Student: The target is a DUF493 domain-containing protein from Spirochaetaceae: MKQELQFPLIYDLRVIYGGVATEGISKITRLLKDLSIECCNEVIKPGGKPNLSRLAFSITLISKEQMDSLYSNLNSVPGIKWAT

The starting binder is an antibody Fv, with heavy chain (HC) and light chain (LC) each numbered sequentially: VH: EVKLHQSGAELVNPGASVKISCKAPGYTFTAKWVEWVKQRPGHGLEWIGEIHTTTGDTNYNEKFKDKATFTADTSSNTAYMQLSSLTSDDSAVYYCAKYGFLYWGQGTTVTVSS VL: DIELTQSPSSMYASLGERVTITCKASQDVNKLFNWFQQKPGKSPKTLIYHASTLQDGVPSRFSGSGSGQDYSLIISSLEFEDMGIYYCLQKGSIRPTFGGGTKLELK

The predicted pose of the binder on its target:
Amino acid sequence: MKQELQFPLIYDLRVIYGGVATEGISKITRLLKDLSIECCNEVIKPGGKPNLSRLAFSITLISKEQMDSLYSNLNSVPGIKWAT
Amino acid sequence: EVKLHQSGAELVNPGASVKISCKAPGYTFTAKWVEWVKQRPGHGLEWIGEIHTTTGDTNYNEKFKDKATFTADTSSNTAYMQLSSLTSDDSAVYYCAKYGFLYWGQGTTVTVSS
Amino acid sequence: DIELTQSPSSMYASLGERVTITCKASQDVNKLFNWFQQKPGKSPKTLIYHASTLQDGVPSRFSGSGSGQDYSLIISSLEFEDMGIYYCLQKGSIRPTFGGGTKLELK
């Protein structure tokens, strides 16, 4: 079943970062501001390890193009192991 | 529309310091990043650096790290840039910007007298 | 640093003409790329962000395209109010950089 995304979309961006959580938050929020993506909350999720942080960001996406740009640019951020 | 308001023009002596303000409303965490840019005729535009007005996190262009100092007042959503040991090379228009250079301030002209 | 080579540095065009301004980055900037206009004595005004997204309040005759290292700003039908200097800017690295500008003059 194919679903069409409706924008603006409040999205839960989840990231596994290979390092200290505060470092990952800084890197990801700098990317978000460079993409002009609003982020109203960031959370350090339980279950991380000293060298592996689980992060979540509440973001507002205004278009599919912006969403595609986000994922394309996430691949370029050093230390990101996985993103939803 | 987001409006960024900068402090007024400055005429200063060589060797002095100047502090420029940028009042930049922003209610979300992403919206609290402020960029600083220098514009000189014949030298184009140069990124000086950025500050997060809530956390105080900064990133400086290496060229400006000994020239510019960023501070912020979280309660007023105001970012500041102090320029030290002023020379004629520091005479320029300085801009603040937000949202990844989506919105720009009106500019602050700094003139260093000879 | 990522260098932006903006072309042309200046140009002359007539009302109603299609205008194309180009900017080449020395490295892939992955559409982290803006175009802005600056009129004499005024602050910059963003036209395009994310390579192709039109800023609210900007006339639809402006458009942007490109990916990787090659980006273009297009004015489909030049108007009198479009006179000024156009700049590109990349934010695909830690240090944002700017093109040298294109001075657009009317006939």
């Amino acid at each position: 079943m194919k679903q069409e995304l409706q924008f603006p979309l409040i999205y839960d961006l989840r990231v596994i970062y290979g390092g200290v959580a505060t470092e990952g938050i800084s890197k990801i929020t700098r990317l978000l501001k460079d993409l002009s993506i609003e982020c109203c909350n960031e959370v350090i999720k339980p279950g991380g390890k000293p060298n592996l942080s689980r992060l979540a960001f509440s973001i507002t996406l205004i278009s599919k193009e912006q969403m595609d740009s986000l994922y394309s640019n996430l691949n370029s951020v050093p230390g990101i192991k996985w993103a939803t | 529309e987001v409006k960024l308001h900068q402090s007024g023009a400055e005429l200063v002596n060589p060797g002095a310091s100047v502090k420029i303000s940028c009042k930049a409303p922003g209610y979300t965490f992403t919206a609290k990043w402020v960029e600083w840019v220098k514009q000189r005729p014949g030298h184009g535009l140069e990124w000086i650096g950025e500050i997060h007005t809530t956390t105080g996190d900064t990133n400086y262009n290496e060229k400006f790290k000994d020239k510019a100092t960023f501070t912020a007042d979280t309660s007023s959503n105001t970012a500041y840039m102090q320029l030290s040991s002023l020379t004629s090379d520091d005479s320029a228009v300085y801009y603040c910007a937000k949202y990844g250079f989506l919105y720009w301030g009106q500019g602050t002209t700094v003139t260093v007298s000879s | 640093d990522i260098e932006l080579t903006q072309s042309p540095s200046s140009m002359y065009a007539s009302l109603g003409e299609r205008v194309t301004i180009t900017c080449k980055a020395s490295q892939d900037v992955n559409k982290l790329f803006n175009w802005f206009q600056q009129k004499p004595g005024k602050s910059p005004k963003t036209l395009i962000y994310h390579a192709s997204t039109l800023q609210d309040g900007v006339p639809s005759r402006f458009s942007g395209s490109g990916s990787g290292q090659d980006y273009s700003l297009i004015i489909s039908s030049l108007e009198f109010e479009d006179m000024g200097i156009y700049y590109c800017l990349q934010k695909g690295s830690i240090r944002p950089t700017f093109g040298g500008g294109t001075k657009l003059e009317l006939k």

How does it sit?

Tutor: It covers a target helix carrying Arg30, Lys33 and Asp34, and the following loop, Ser36 to Cys39. HC Glu50 forms salt bridges with Arg30 and Lys33, HC Glu35 pairs with Lys33, and HC Trp33 rests against both. The light chain meets target Asp34, Leu35, Ser36 and a second helix around Asn73. All structures and outcomes here are computed predictions, unverified by measurement.

Student: Does LC L32A/K91R push affinity up or down?

Tutor: Down, the prediction says. LC Leu32 lies against target Asp34, Leu35 and Asn73, while LC Lys91 hydrogen-bonds to the Asp34 backbone. The variant has no reliable placement. Alanine removes nonpolar surface and arginine adds a bulkier tip, so either could be responsible. The start remains the running best.

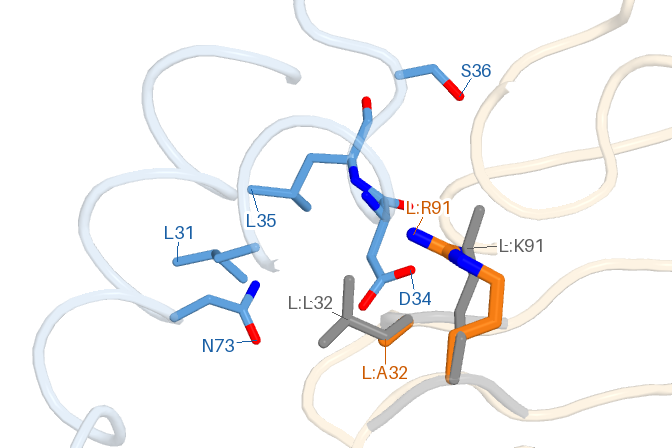
LC L32A/K91R laid onto the earlier pose near target Asp34, Leu35 and Asn73, with old side chains gray, new ones orange and target residues blue. The close-ups each come from a single predicted structure, whose polar contacts are dashed; the text counts only contacts that most of the models share.

Student: Is the LC P96Y version a better binder than the running best?

Tutor: Yes, it is predicted to be better, and becomes the running best. Proline at this CDR-L3 position makes no lasting target contact. Tyrosine hydrogen-bonds to target Arg30, Lys33 and Asp34, and leans against Arg30 and Asp34. Its ring supplies reach, and its hydroxyl can both donate and accept hydrogen bonds, which likely suits these mixed charges.

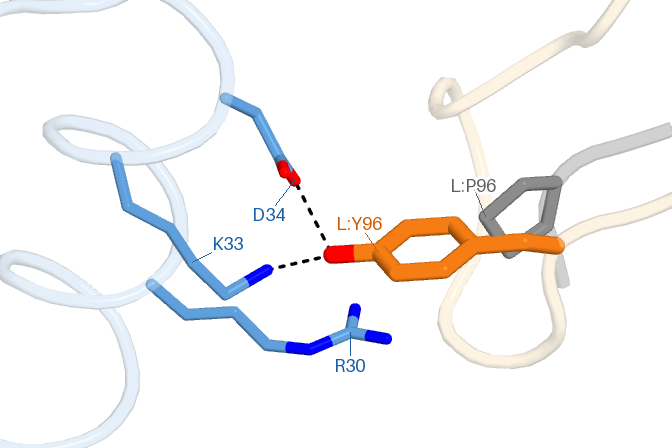
LC P96Y with target Arg30, Lys33 and Asp34.

Student: Is the effect of HC Y99L on affinity positive, negative or null?

Tutor: Positive, as modelled, so it carries forward. In the running best, this CDR-H3 tyrosine only grazes target Lys33, Ser36 and Glu38. Leucine nestles against all three, and its backbone hydrogen-bonds to Ser36. The smaller side chain apparently fits better among their carbon atoms. HC His52 and Thr55 also gain hydrogen bonds to target Thr29 and Ser26, though the light chain loses some contact with Asn73 and Asp34.

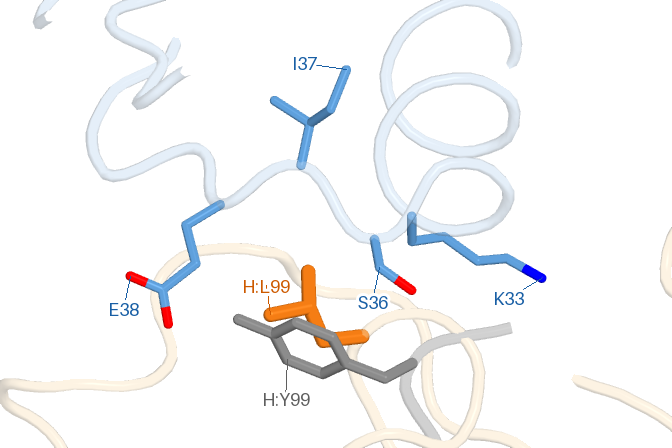
HC Y99L with target Lys33, Ser36 and Glu38.

Student: Does HC A31S/D57H hurt binding?

Tutor: No, it is predicted to help, and both swaps stay. Position 31 in CDR-H1 trades a faint touch on target Cys39 for one on Lys33. In CDR-H2, histidine keeps the aspartate's contact with target Ser26 but loses its hydrogen bond. HC Thr55 gains contact with target Ile25, while LC His50 lets go of Glu65 and Ser69. These contacts don't clearly explain the gain, and neither swap can take the credit alone.

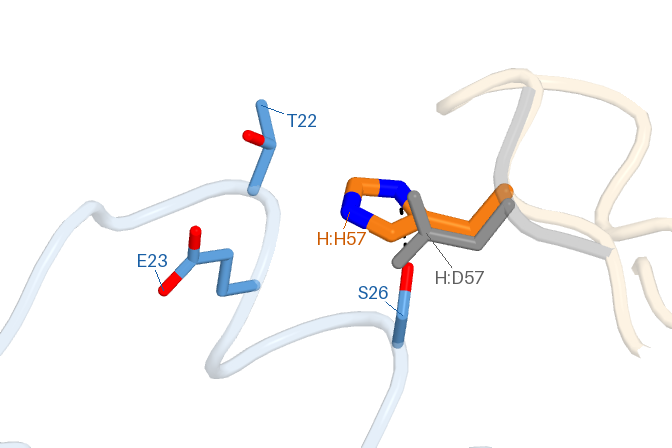
HC D57H with target Thr22, Glu23 and Ser26.

Student: Is HC L99I expected to increase affinity?

Tutor: No, a decrease is expected, so leucine stays. Isoleucine merely brushes target Lys33, giving up the fit against Ser36 and Glu38 and the backbone hydrogen bond. A new bond from HC His52 to target Glu42 doesn't compensate. The two residues are equally large, but isoleucine branches closer to the backbone, so shape seems to matter.

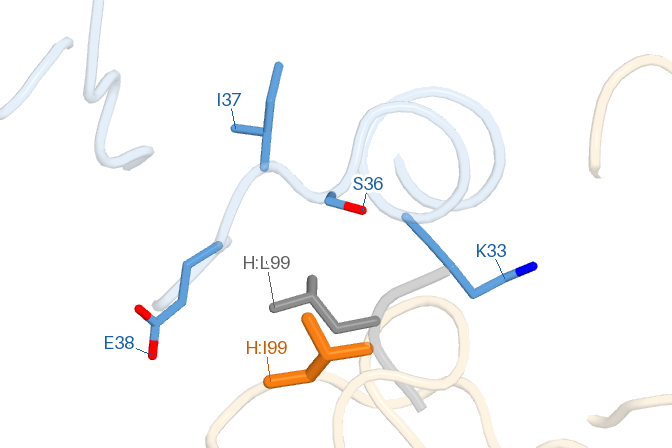
HC L99I with target Lys33, Ser36 and Glu38.

Student: What does HC F29V do to complex formation?

Tutor: It is predicted to favour it, giving a new running best. By now HC Phe29 has no persistent target contact, and valine only skims target Glu38. The gains lie elsewhere: the backbones of HC Thr30 and Ser31 hydrogen-bond to Glu38, and HC His52 bonds to target Glu42. Valine probably lets CDR-H1 settle into a more suitable shape.

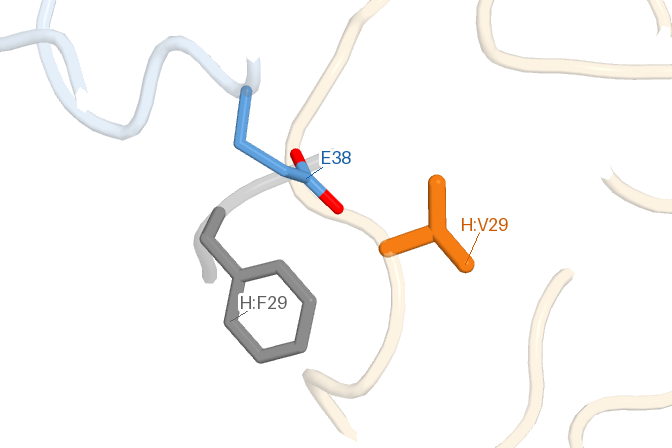
HC F29V near target Glu38, with the old binder laid onto the new pose.

Student: Which way does LC Y49K move affinity?

Tutor: Sharply down, by prediction, so tyrosine stays. This framework residue rests against target Ser36, whereas lysine hardly reaches Ser36 or Ile62. The backbone bond from HC Leu99 to Ser36 also disappears. A broad ring may steady this target loop in a way a flexible, charged chain cannot.

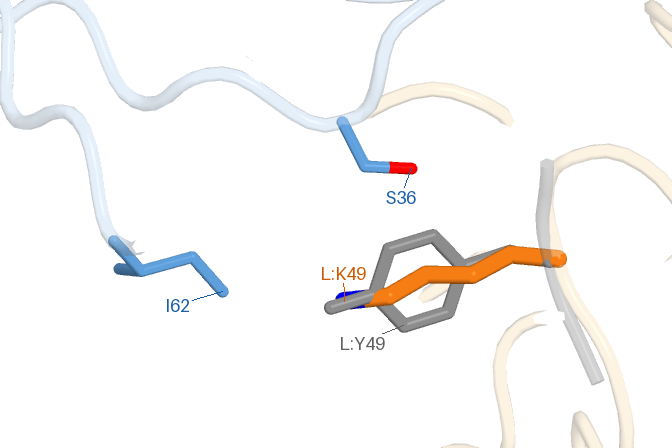
LC Y49K with target Ser36 and Ile62.

Student: Does HC G100I/LC N30H bind better than the running best?

Tutor: No, it is predicted to be far poorer, and is dropped. HC Gly100 makes a backbone-to-backbone hydrogen bond with target Lys33, while LC Asn30 only lightly meets Asn73. The variant cannot be placed with confidence. Isoleucine could crowd that close backbone approach, but the histidine may contribute too.

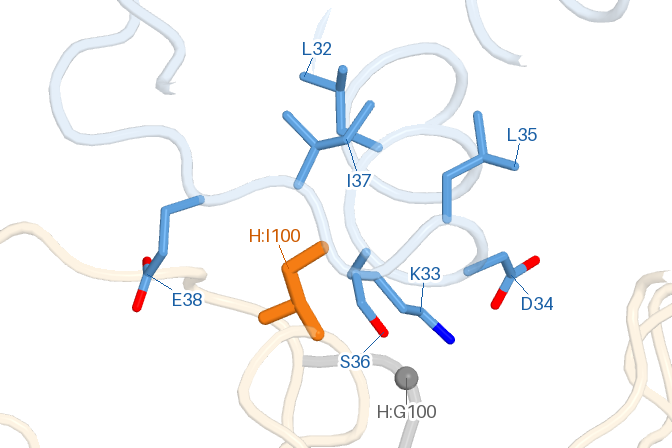
HC G100I laid onto the earlier pose beside target Lys33, Asp34 and Ser36.

Student: Is the effect of HC L99D positive, negative or null?

Tutor: Strongly negative in the model, and it isn't kept. Leucine's snug fit shrinks to a glancing contact with target Lys33, and HC Thr30 and Ser31 lose their hydrogen bonds to target Glu38. Aspartate offers little nonpolar surface, and its charge may repel that glutamate.

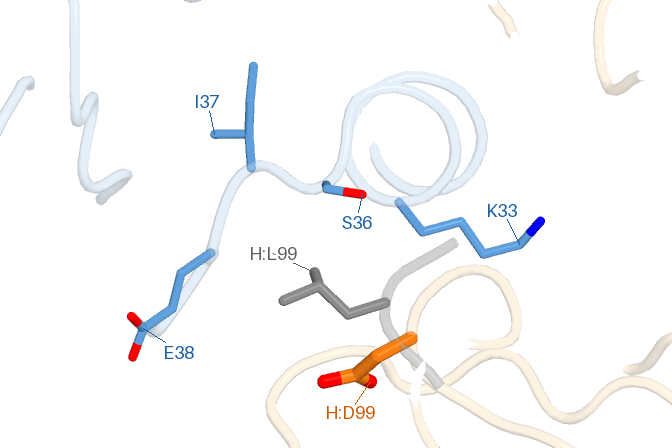
HC L99D with target Lys33, Ser36 and Glu38.

Student: Before I order HC L99G/G100A, does it hurt binding?

Tutor: Yes, predicted binding suffers badly, so both are discarded. Glycine at 99 keeps none of leucine's contacts. Alanine at 100 touches target Lys33, but without the former backbone bond, and the CDR-H1 bonds to Glu38 vanish. Emptying leucine's space and crowding the neighbouring position are both plausible costs.

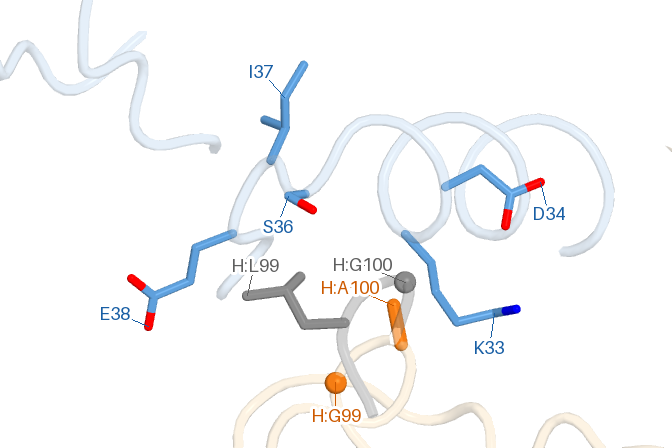
HC L99G/G100A with target Lys33, Ser36 and Glu38.

Student: Should I expect higher affinity from HC L99H?

Tutor: No, a large decrease is expected, leaving the running best unchanged. Histidine lies against target Glu38 but gives up Lys33 and Ser36, and HC Thr30 and Ser31 again lose Glu38. A flat, polar ring seems unable to fill the space as leucine does.

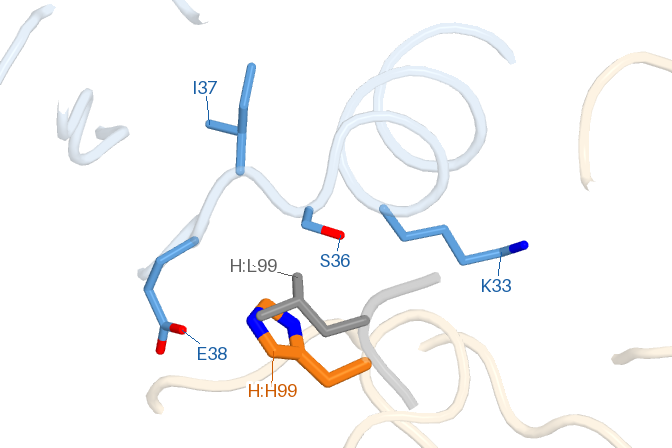
HC L99H with target Lys33, Ser36 and Glu38.

Student: What is the outlook for complex formation with HC V29R?

Tutor: It is predicted to be disfavoured, so valine stays. Arginine reaches target Cys40, a firmer contact than valine's with Glu38, yet HC Thr30 loses its hydrogen bonds to Glu38 and the Cys39 backbone. A direct contact here appears to be worth less than positioning the neighbour.

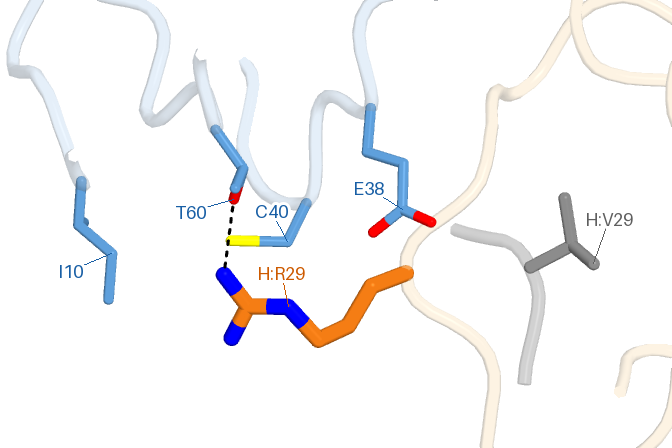
HC V29R near target Glu38 and Cys40, with the old binder laid onto the new pose.

Student: Does HC L99N send affinity up or down?

Tutor: Far down, as computed, and it is set aside. Asparagine retains just a trace of contact with target Lys33, and the CDR-H1 bonds to Glu38 go. Since it is neutral, charge repulsion probably isn't the whole story for aspartate. Both resemble leucine in outline but lack its nonpolar tip.

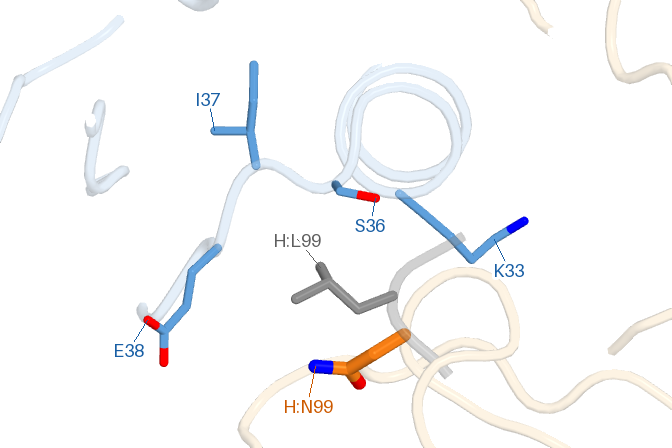
HC L99N with target Lys33, Ser36 and Glu38.

Student: Is the HC N59W/L99Q version the better binder?

Tutor: No, it is predicted to be much poorer, and neither swap is kept. Tryptophan in CDR-H2 rests against target Arg30, which asparagine only grazes. Glutamine exchanges leucine's contacts for a hydrogen bond to the target's Ile37 backbone. HC Val29 gains contact with target Cys40, but HC Thr30 loses its bonds to Glu38 and Cys39. This resembles other losses at 99, though the tryptophan's own effect is unknown.

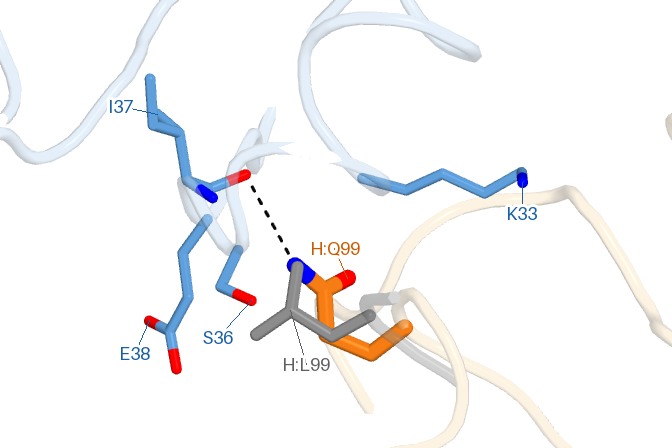
HC L99Q with target Lys33, Ser36, Ile37 and Glu38.

Student: What effect does HC V29S have on affinity?

Tutor: A strongly negative one is predicted, so valine remains. Serine loses even valine's light touch on target Glu38. The backbone bonds from HC Thr30 and Ser31 to Glu38 go, as does Thr30's bond to target Cys39. Smallness alone seems insufficient: with phenylalanine and arginine also faring worse, the loop may need a compact, nonpolar support.

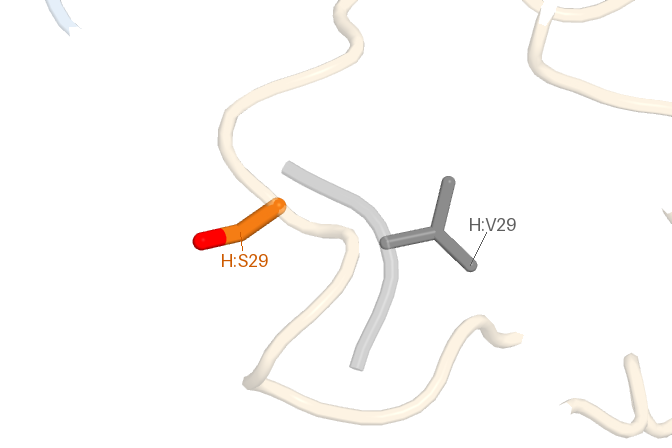
HC V29S, with the old binder laid onto the new pose and no target residue close enough to draw.

Student: Does HC L99Y/LC Y96K harm binding?

Tutor: Yes, severely in the prediction, and it is dropped. The variant has no dependable pose. It undoes two earlier gains, removing leucine's fit and LC Tyr96's contacts with target Arg30, Lys33 and Asp34. Lysine also brings positive charge toward Arg30 and Lys33, but the two swaps' shares can't be separated.

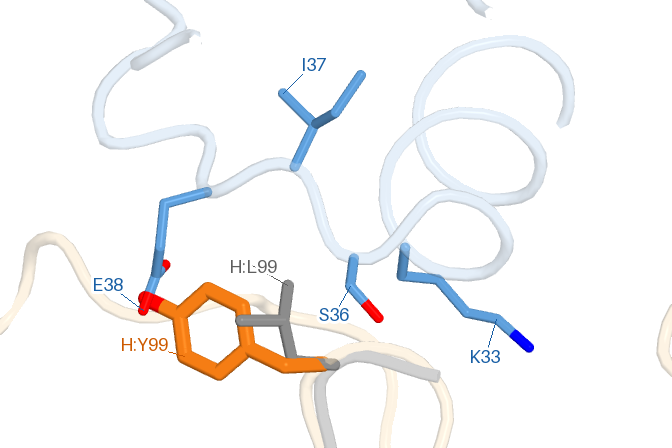
HC L99Y laid onto the earlier pose near target Lys33, Ser36 and Glu38.

Student: Which design comes out best overall?

Tutor: The one carrying HC F29V/A31S/D57H/Y99L and LC P96Y. It is predicted to bind far better than the start, with a confidently modelled interface: VH: EVKLHQSGAELVNPGASVKISCKAPGYTVTSKWVEWVKQRPGHGLEWIGEIHTTTGHTNYNEKFKDKATFTADTSSNTAYMQLSSLTSDDSAVYYCAKLGFLYWGQGTTVTVSS VL: DIELTQSPSSMYASLGERVTITCKASQDVNKLFNWFQQKPGKSPKTLIYHASTLQDGVPSRFSGSGSGQDYSLIISSLEFEDMGIYYCLQKGSIRYTFGGGTKLELK

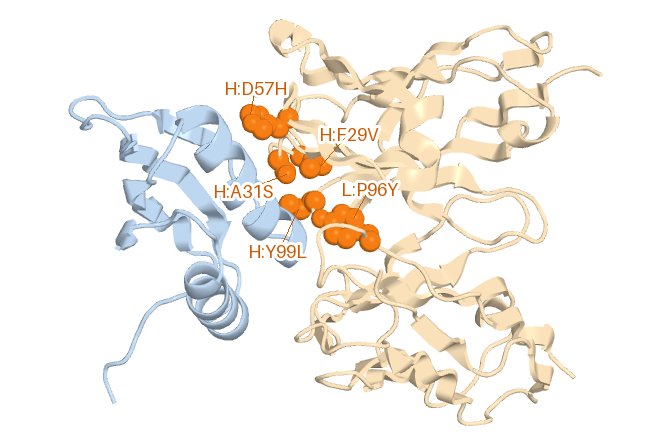
The whole final complex, with the target pale blue, the binder pale orange and side chains that differ from the start as orange spheres.

Student: What does this target want from a binder?

Tutor: Around target Arg30, Lys33 and Asp34, the predictions favour a hydrogen-bonding aromatic, LC Tyr96. It works alongside HC Trp33 and the acidic HC Glu35 and Glu50, which are present throughout but never varied.

At the target's Ser36 to Cys39 loop, they favour leucine's nonpolar shape at HC 99, tyrosine's ring at LC 49 and a compact valine at HC 29, which seems to position HC Thr30 and Ser31 for hydrogen bonding. Keeping HC Gly100, LC Leu32 and LC Lys91 is prudent, and HC Ser31 and His57 are favoured together, though the evidence for all five comes from paired swaps.

They disfavour polar, aromatic or differently branched residues at HC 99, lysine at LC 49, and bulky or polar residues at HC 29, even when these add a contact of their own.